The target is thioredoxin: MASDKVVHITDHDFDEQVIKGKGLILVDFWAEWCGPCRMVAPILDELATEYEGQVTIAKLNVDENRQSAARFGIRSIPTILLFKDGAQVEQIIGALPKSAIKAKVQQHL

The starting binder is a nanobody, numbered sequentially rather than by an antibody scheme: QLQLVESGGGLVQAGGSMRLSCAASRNINNDYVGWHRQAPGKQRELVAKIDKGDTGYADSVKGRFTISRDNTKNTVYLQMNSLKVEDTAVYYCAAFDDETYAFYWGQGTQVTVSS

The predicted pose of the binder on its target:
Amino acid sequence: MASDKVVHITDHDFDEQVIKGKGLILVDFWAEWCGPCRMVAPILDELATEYEGQVTIAKLNVDENRQSAARFGIRSIPTILLFKDGAQVEQIIGALPKSAIKAKVQQHL
Amino acid sequence: QLQLVESGGGLVQAGGSMRLSCAASRNINNDYVGWHRQAPGKQRELVAKIDKGDTGYADSVKGRFTISRDNTKNTVYLQMNSLKVEDTAVYYCAAFDDETYAFYWGQGTQVTVSS
């Protein structure tokens, strides 16, 4: 179940949506075959609602968007990168519980 | 972090055989390991998997490919027989790490099957 508040980004709009974006942007790197990625998805749906207007929650499919995965050296999934005003400030590898992801988000608000 | 290195790819004629290796930085004998491939312009697909003693194969490779592991090493293999031009792809070994709850993969190894 995907939230309408989660932004789905691609190689074509990554710079516009993330690098040129303002504020804190969370990008979840995932793939369809990744079971643990399905554990993270509902957490991100919740965070998108909770942080509406404060944090943009985005997802990028690494199989469909190989340039962005290569650009950021993504060799594991799920991997979350946090960008603040276009600069990467955090990396979270693996399916962490909501409280752990939230703690990282709070550190960069 | 779990590190994986795929090797063994190269150029091979259709009908030929090739064995790919996936070397891990730690023991992965009880971990889920899958071989995936991605051809130019196509989506990445799972071709073979091993989870403890259970193996599985995509229909397109069943009977031609065999996944196995060496119980004495941190290595998983993909034996590819009766190779076809459509098997041309970069092959990736993905392993699940239950400490981080993430899949990891290496740089991939290119397999090119010529007619």

All structures and binding outcomes described here are computed predictions, not measurements.

The first mutant combines Tyr101→Trp and Phe103→Gly in the binder's CDR3 and is a much poorer predicted binder than its parent, the best design so far (here, the starting one). In the parent, Tyr101 rests on target Ala95 and shares a backbone hydrogen bond with it, while Phe103 lies against target Trp33, Cys34 and Pro36 and bonds to the backbone of Ile77. The mutant cannot be placed reliably on the target. Losing the Phe103 ring is a plausible cause, but the two replacements are not separated.

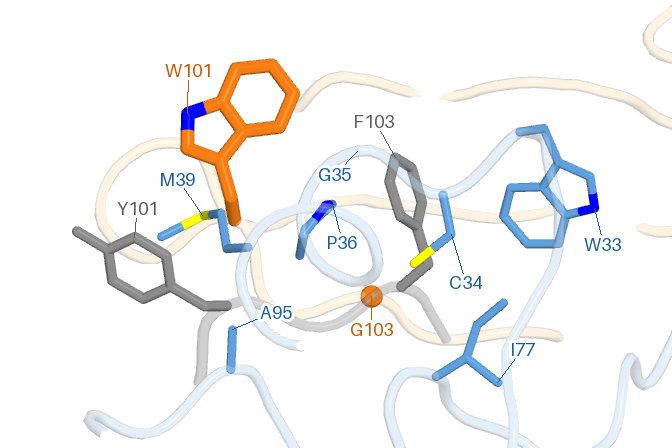
Tyr101→Trp and Phe103→Gly laid onto the parent's pose, with old side chains in gray, new ones in orange and target residues, including Trp33, Pro36, Ile77 and Ala95, in blue. Dashes in these pictures mark polar contacts in a single prediction; the discussion ignores those that don't recur across predictions.

Phe96→Val with Tyr104→Asn, both in CDR3, gives a poorer predicted binder. The parent's Phe96 leans on target Pro36, whereas the shorter valine finds no lasting contact. At binder position 104, asparagine trades the tyrosine's packing against target Ser76 and Ile93 for a hydrogen bond to Ser76. Binder Arg44 also loses its contact with target Asp63. The new polar bond apparently does not make up for the lost packing.

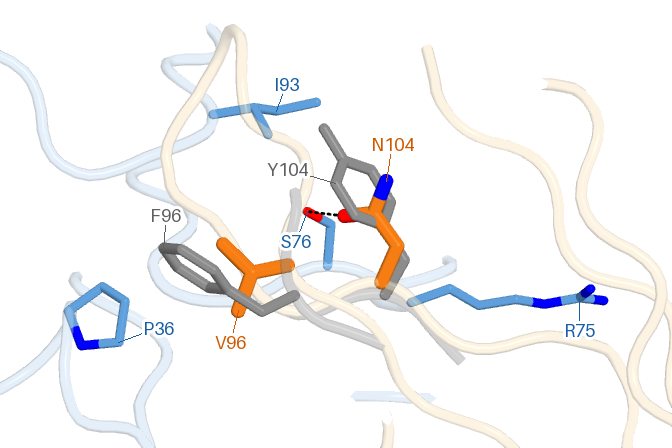
Phe96→Val and Tyr104→Asn, with target Pro36, Arg75, Ser76 and Ile93.

With Phe103→Arg alone, the nanobody becomes a far poorer predicted binder. The phenyl ring that covers target Trp33, Cys34 and Pro36 gives way to a long, charged side chain, and no dependable binding mode emerges. This largely nonpolar patch probably offers little to repay the cost of stripping water from an arginine.

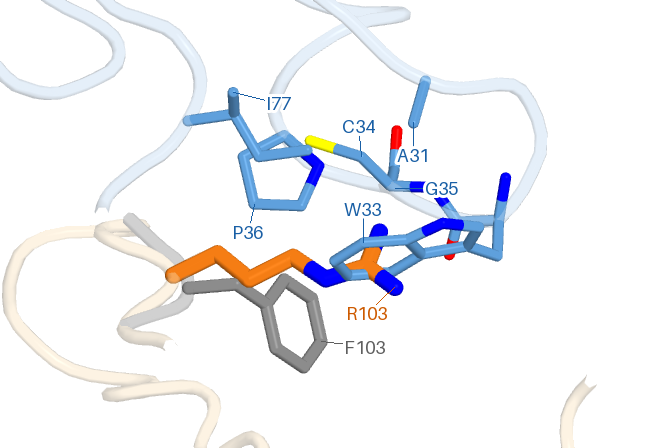
Phe103→Arg superimposed on the parent's pose, with target Trp33, Cys34, Pro36 and Ile77.

Phe96→Ile makes a much poorer predicted binder. The parent's ring reaches target Pro36, but the mutant's position is too uncertain to assign contacts. Isoleucine is also hydrophobic, so the difference is likely one of shape: a branched side chain lacks the flat face that an aromatic ring presents to proline.

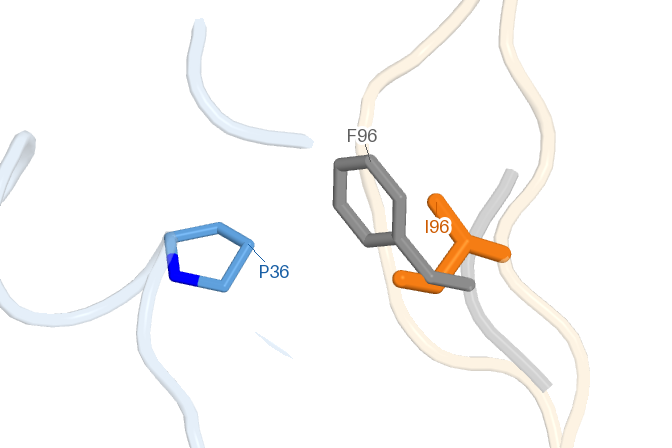
Phe96→Ile, with target Pro36.

The Tyr104→Ile mutant is a far poorer predicted binder than the parent. Isoleucine still touches target Ser76 but gives up the tyrosine's contact with Ile93. A broad ring may cover this stretch of surface better than a compact side chain, although that small change in contacts hardly accounts for the size of the drop.

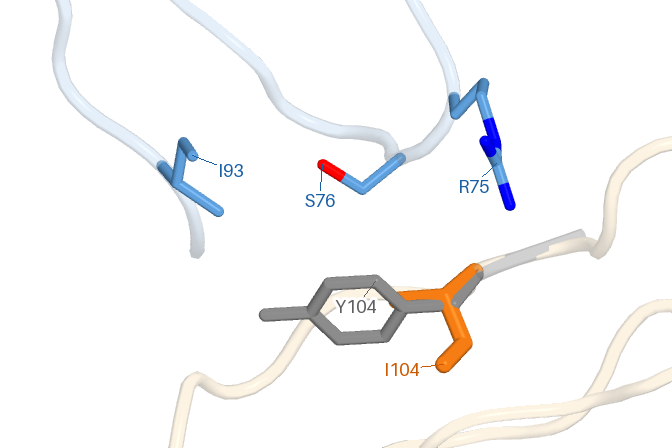
Tyr104→Ile, with target Arg75, Ser76 and Ile93.

Ala102→Ser, in CDR3, yields a much poorer predicted binder. Alanine only grazes target Ile77, Pro78, Ile93 and Gly94, and serine brushes the same residues plus Ser76. Elsewhere, binder Tyr101 even gains contact with target Pro36, and binder Trp105 with target Ile74, so the contacts do not explain the result. One possibility is that a hydroxyl is costly to bury among these mostly nonpolar neighbors.

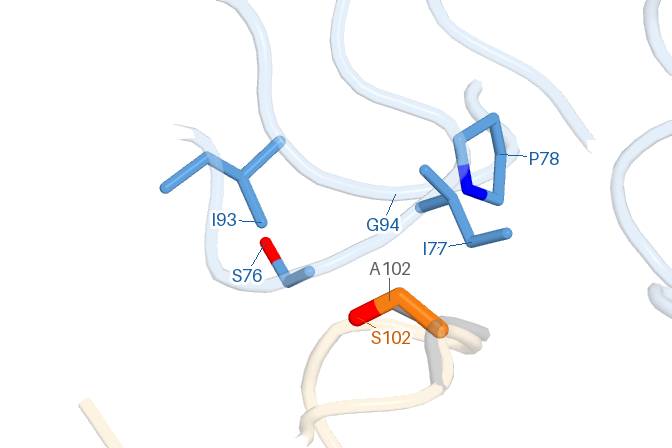
Ala102→Ser, with target Ser76, Ile77, Pro78, Ile93 and Gly94.

Phe103→Trp leaves the nanobody a much poorer predicted binder. Phenylalanine fits against target Trp33, Cys34 and Pro36 while its backbone pairs with Ile77, but with tryptophan there is no well-defined complex. Aromatic character alone is evidently not enough here. The larger indole may not fit while the backbone stays close enough to keep its hydrogen bond.

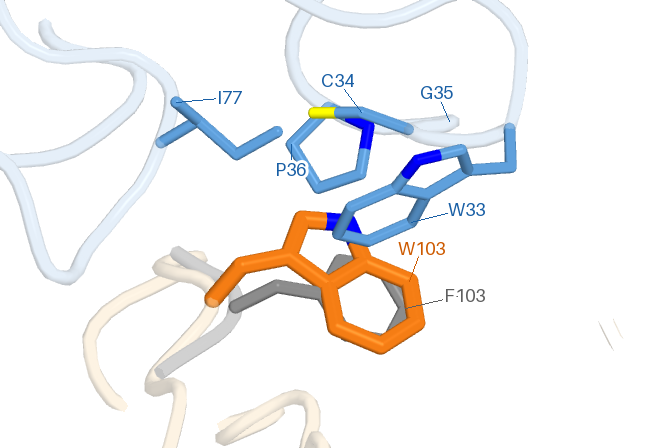
Phe103→Trp laid onto the parent's pose, with target Trp33, Cys34, Pro36 and Ile77.

Together, Asp54→Ile in CDR2 and Phe96→Tyr in CDR3 produce a better predicted binder, and this mutant becomes the parent. Binder residue 54 makes no consistent contact with the target in either form. Tyr96 keeps a ring against target Pro36, while binder Thr100 loses its backbone hydrogen bond to target Ala95. Tyrosine's electron-rich ring suits packing against proline, but the contacts show no clear source for the gain, and neither replacement can be credited alone.

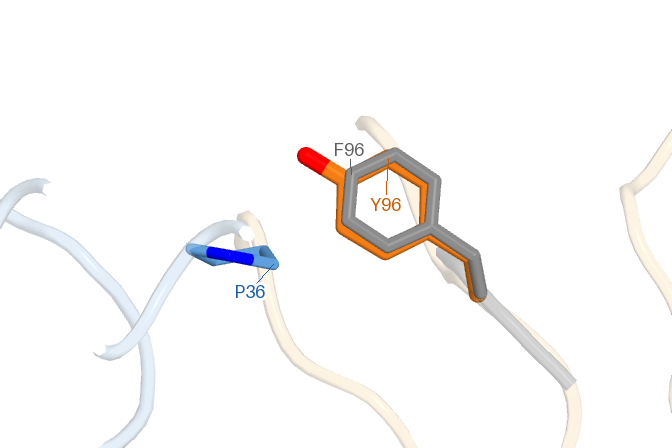
Phe96→Tyr, with target Pro36.

Made on this new parent, Tyr101→Lys is a far poorer predicted binder. Tyrosine both lies against target Ala95 and hydrogen-bonds to its backbone, whereas the lysine mutant has no trustworthy placement. Lysine could in principle make the same backbone bond, which suggests that the side chain matters too, perhaps by steadying the loop against the target.

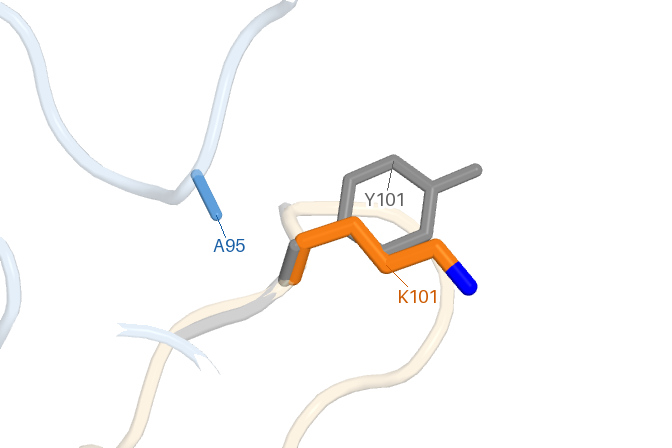
Tyr101→Lys overlaid on the parent's pose, with target Ala95.

Pairing Ala102→Ile with Tyr104→Phe results in a much poorer predicted binder. In this parent, Ala102 lightly touches target Ile77, Pro78, Ile93 and Gly94, and Tyr104 sits on target Ser76. How the mutant would sit is unresolved. Crowding by the bulkier isoleucine is a reasonable guess, though the loss of the tyrosine hydroxyl may also contribute.

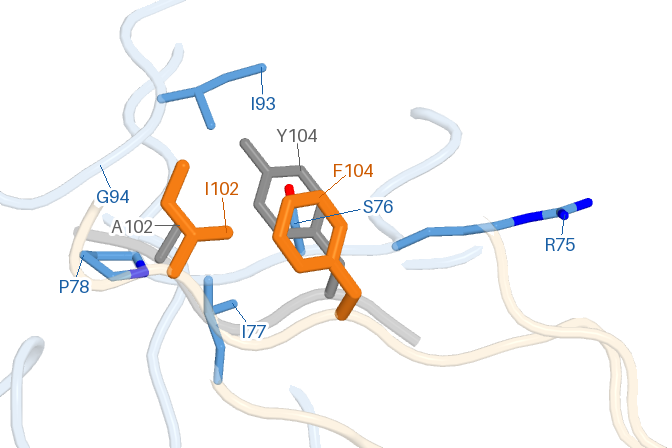
Ala102→Ile and Tyr104→Phe, with target Ser76, Ile77, Pro78 and Ile93.

Tyr96→Met gives a much poorer predicted binder. Methionine only skims target Pro36, where the tyrosine ring packs. Contacts also shift along the loop: binder Tyr101 loses both its packing and its backbone bond with target Ala95 and meets Pro36 instead, while binder Thr100 regains its backbone bond to Ala95. Binder Arg44 lets go of target Asp63. A ring at position 96 thus seems to help organize the neighboring CDR3 contacts as well as supplying its own.

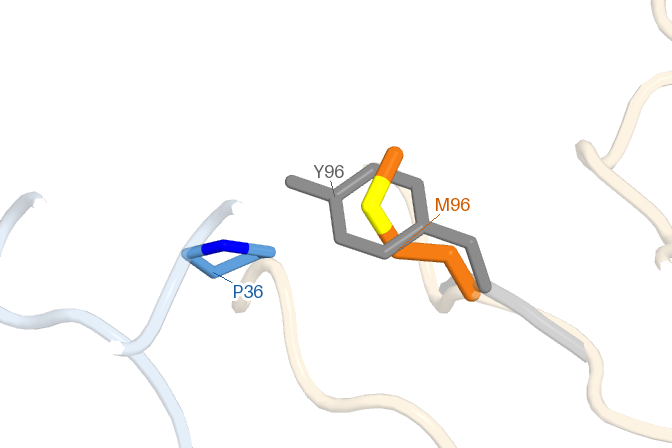
Tyr96→Met, with target Pro36.

The mutant carrying Tyr96→Val and Tyr101→Leu is a far poorer predicted binder. Valine fails to hold the contact with target Pro36. Leucine, by contrast, preserves the packing and backbone bond with target Ala95 and adds a contact with Met39. Binder Thr100 recovers its bond to target Ala95, and binder Arg44 loses touch with target Asp63. The pattern is consistent with a need for a ring at position 96, but leucine's own effect remains unknown.

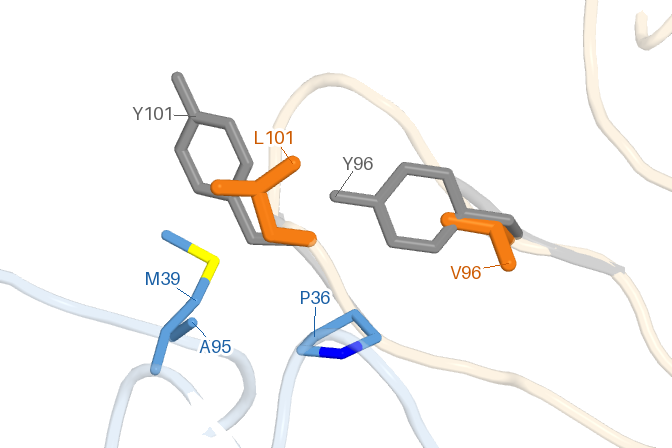
Tyr96→Val and Tyr101→Leu, with target Pro36, Met39 and Ala95.

Tyr32→Pro, in CDR1, makes a better predicted binder and is carried forward. Neither tyrosine nor proline stays in contact with the target, and the changes appear in the binder's framework. Gln43 now meets target Glu64, and Trp105 reaches target Ile74. Binder Arg44 leaves target Trp33 and forms a backbone hydrogen bond with Asp63. Because proline restricts the backbone, it may act indirectly, adjusting how the framework face settles onto thioredoxin.

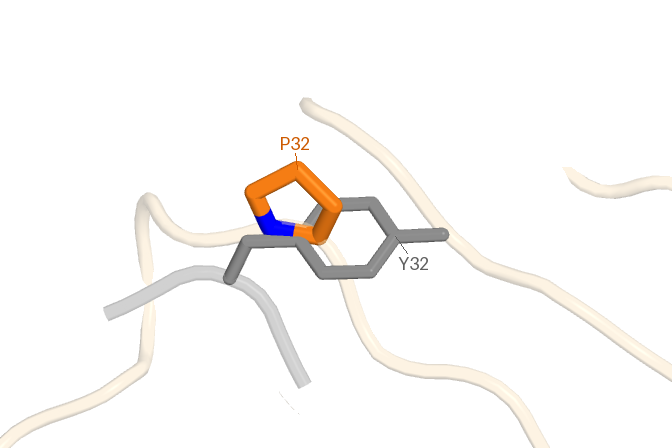
Tyr32→Pro, with no target residue near enough to be drawn.

Thr100→Gly plus Tyr101→Ile is a much poorer predicted binder than the parent that now carries Pro32. There, Thr100 has only glancing contact with target Ile93, Gly94 and Ala95, while Tyr101 packs and hydrogen-bonds at target Ala95. The mutant finds no convincing orientation on the target. Glycine may loosen the loop, and isoleucine may be an inadequate substitute for the ring, but their shares cannot be told apart.

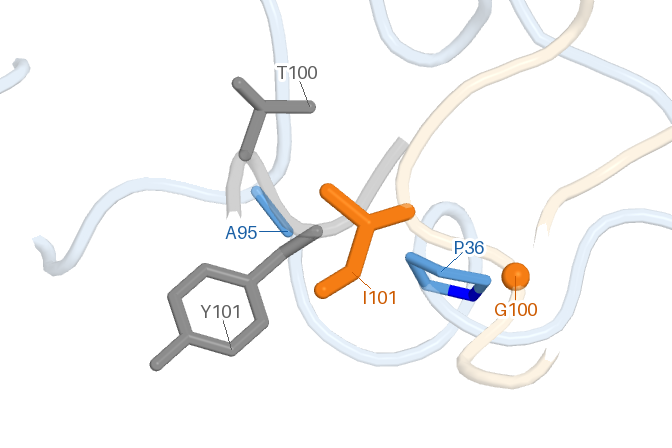
Thr100→Gly and Tyr101→Ile, with target Pro36 and Ala95.

On its own, Thr100→Tyr yields a poorer predicted binder. Like threonine, tyrosine merely brushes target Ile93, Gly94 and Ala95, so the larger side chain adds no firm packing. The contacts leave the decline unexplained.

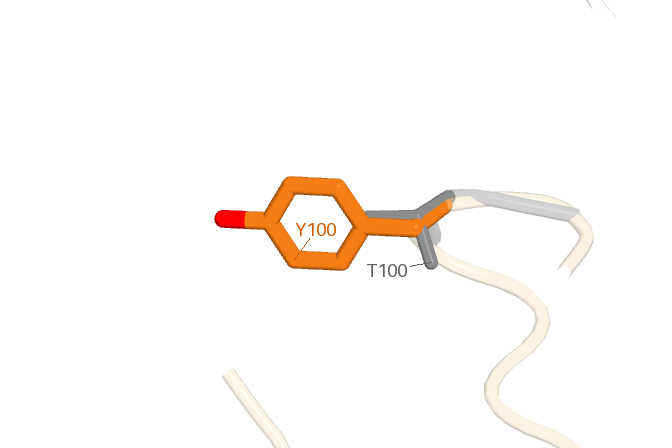
Thr100→Tyr, with no target residue close enough to appear.

With Tyr104→Trp, the nanobody is a better predicted binder, and the replacement is kept. The parent's tyrosine packs only against target Ser76, whereas tryptophan spans Ser76 and Ile93. Binder Tyr101 also gains contact with target Gly94. The broader indole probably bridges the target's Ser76 loop and Ile93 strand more fully, covering nonpolar surface on the isoleucine.

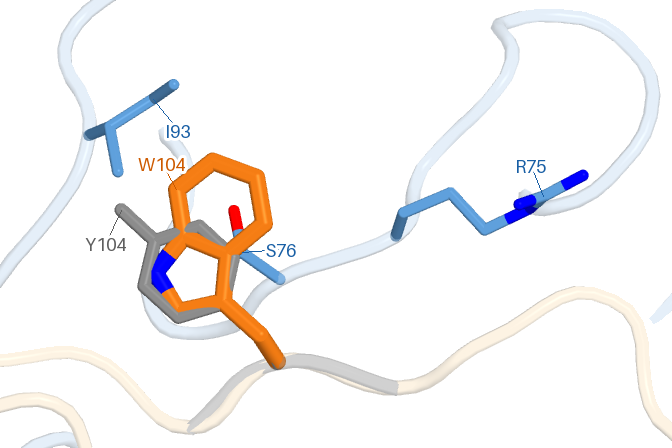
Tyr104→Trp, with target Arg75, Ser76 and Ile93.

Combining Thr100→Gly and Phe103→Val produces a far poorer predicted binder. The parent's Thr100 scarcely meets target Ile93, Gly94 and Ala95, but its Phe103 presses on target Trp33 and Pro36 and bonds to the backbone of Ile77. No reliable complex is predicted for the mutant. Valine is probably too short to fill the ring's place, in keeping with the sensitivity of position 103, although the glycine may add to the loss.

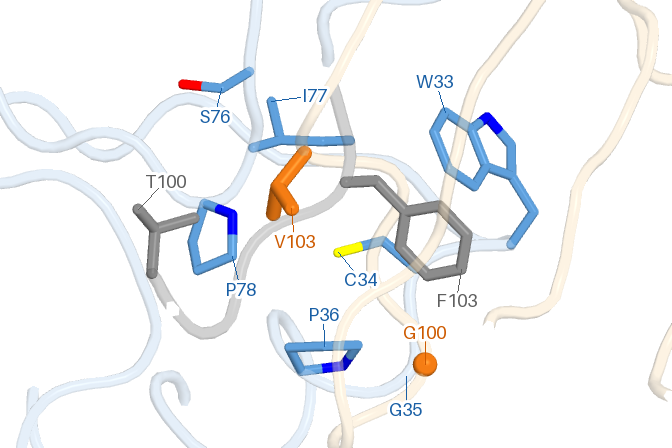
Thr100→Gly and Phe103→Val laid onto the parent's pose, with target Trp33, Cys34, Pro36 and Ile77.

The best design overall carries Tyr32→Pro, Asp54→Ile, Phe96→Tyr and Tyr104→Trp. It is a much better predicted binder than the starting nanobody, and its interface is modelled with confidence.

Its sequence is: QLQLVESGGGLVQAGGSMRLSCAASRNINNDPVGWHRQAPGKQRELVAKIDKGITGYADSVKGRFTISRDNTKNTVYLQMNSLKVEDTAVYYCAAYDDETYAFWWGQGTQVTVSS

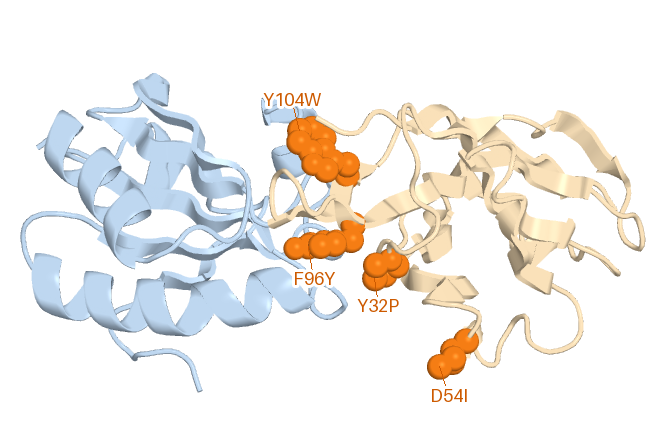
The whole final complex, with thioredoxin in pale blue, the nanobody in pale orange and the side chains that differ from the start as orange spheres.

Against this face of thioredoxin, the predictions favor aromatic side chains on a backbone that pairs with the target's loops. Binder Tyr101, Phe103 and Trp105 make backbone hydrogen bonds to target Ala95, Ile77 and Arg75, respectively. Target Trp33 is met by binder His36, Ala94, Phe103 and Trp105, while the framework's Gln38, Gln43 and Arg44 engage the polar patch of target Asp63, Glu64 and Arg66. Ala94 and these framework residues are not varied, so their roles rest on the modelled structure alone.

The preferred ring differs by binder position. Position 103 favors phenylalanine against target Trp33 and Pro36. Position 96 favors tyrosine or phenylalanine against target Pro36, and position 104 does best with tryptophan across target Ser76 and Ile93. Tyrosine is best retained at 101, small nonpolar alanine at 102 and threonine at 100. Away from the contacts, the predictions favor proline at 32, while Ile54 is supported only in combination with Tyr96.

The predictions argue against aliphatic side chains at binder positions 96 and 104, positive charge at 101 or 103, a larger ring at 103 or any added bulk like tyrosine's at 100, and even a small hydroxyl at 102. Shrinking residue 103, enlarging 102 and placing glycine at 100 also accompany much poorer predicted binding, though each is seen only alongside another replacement.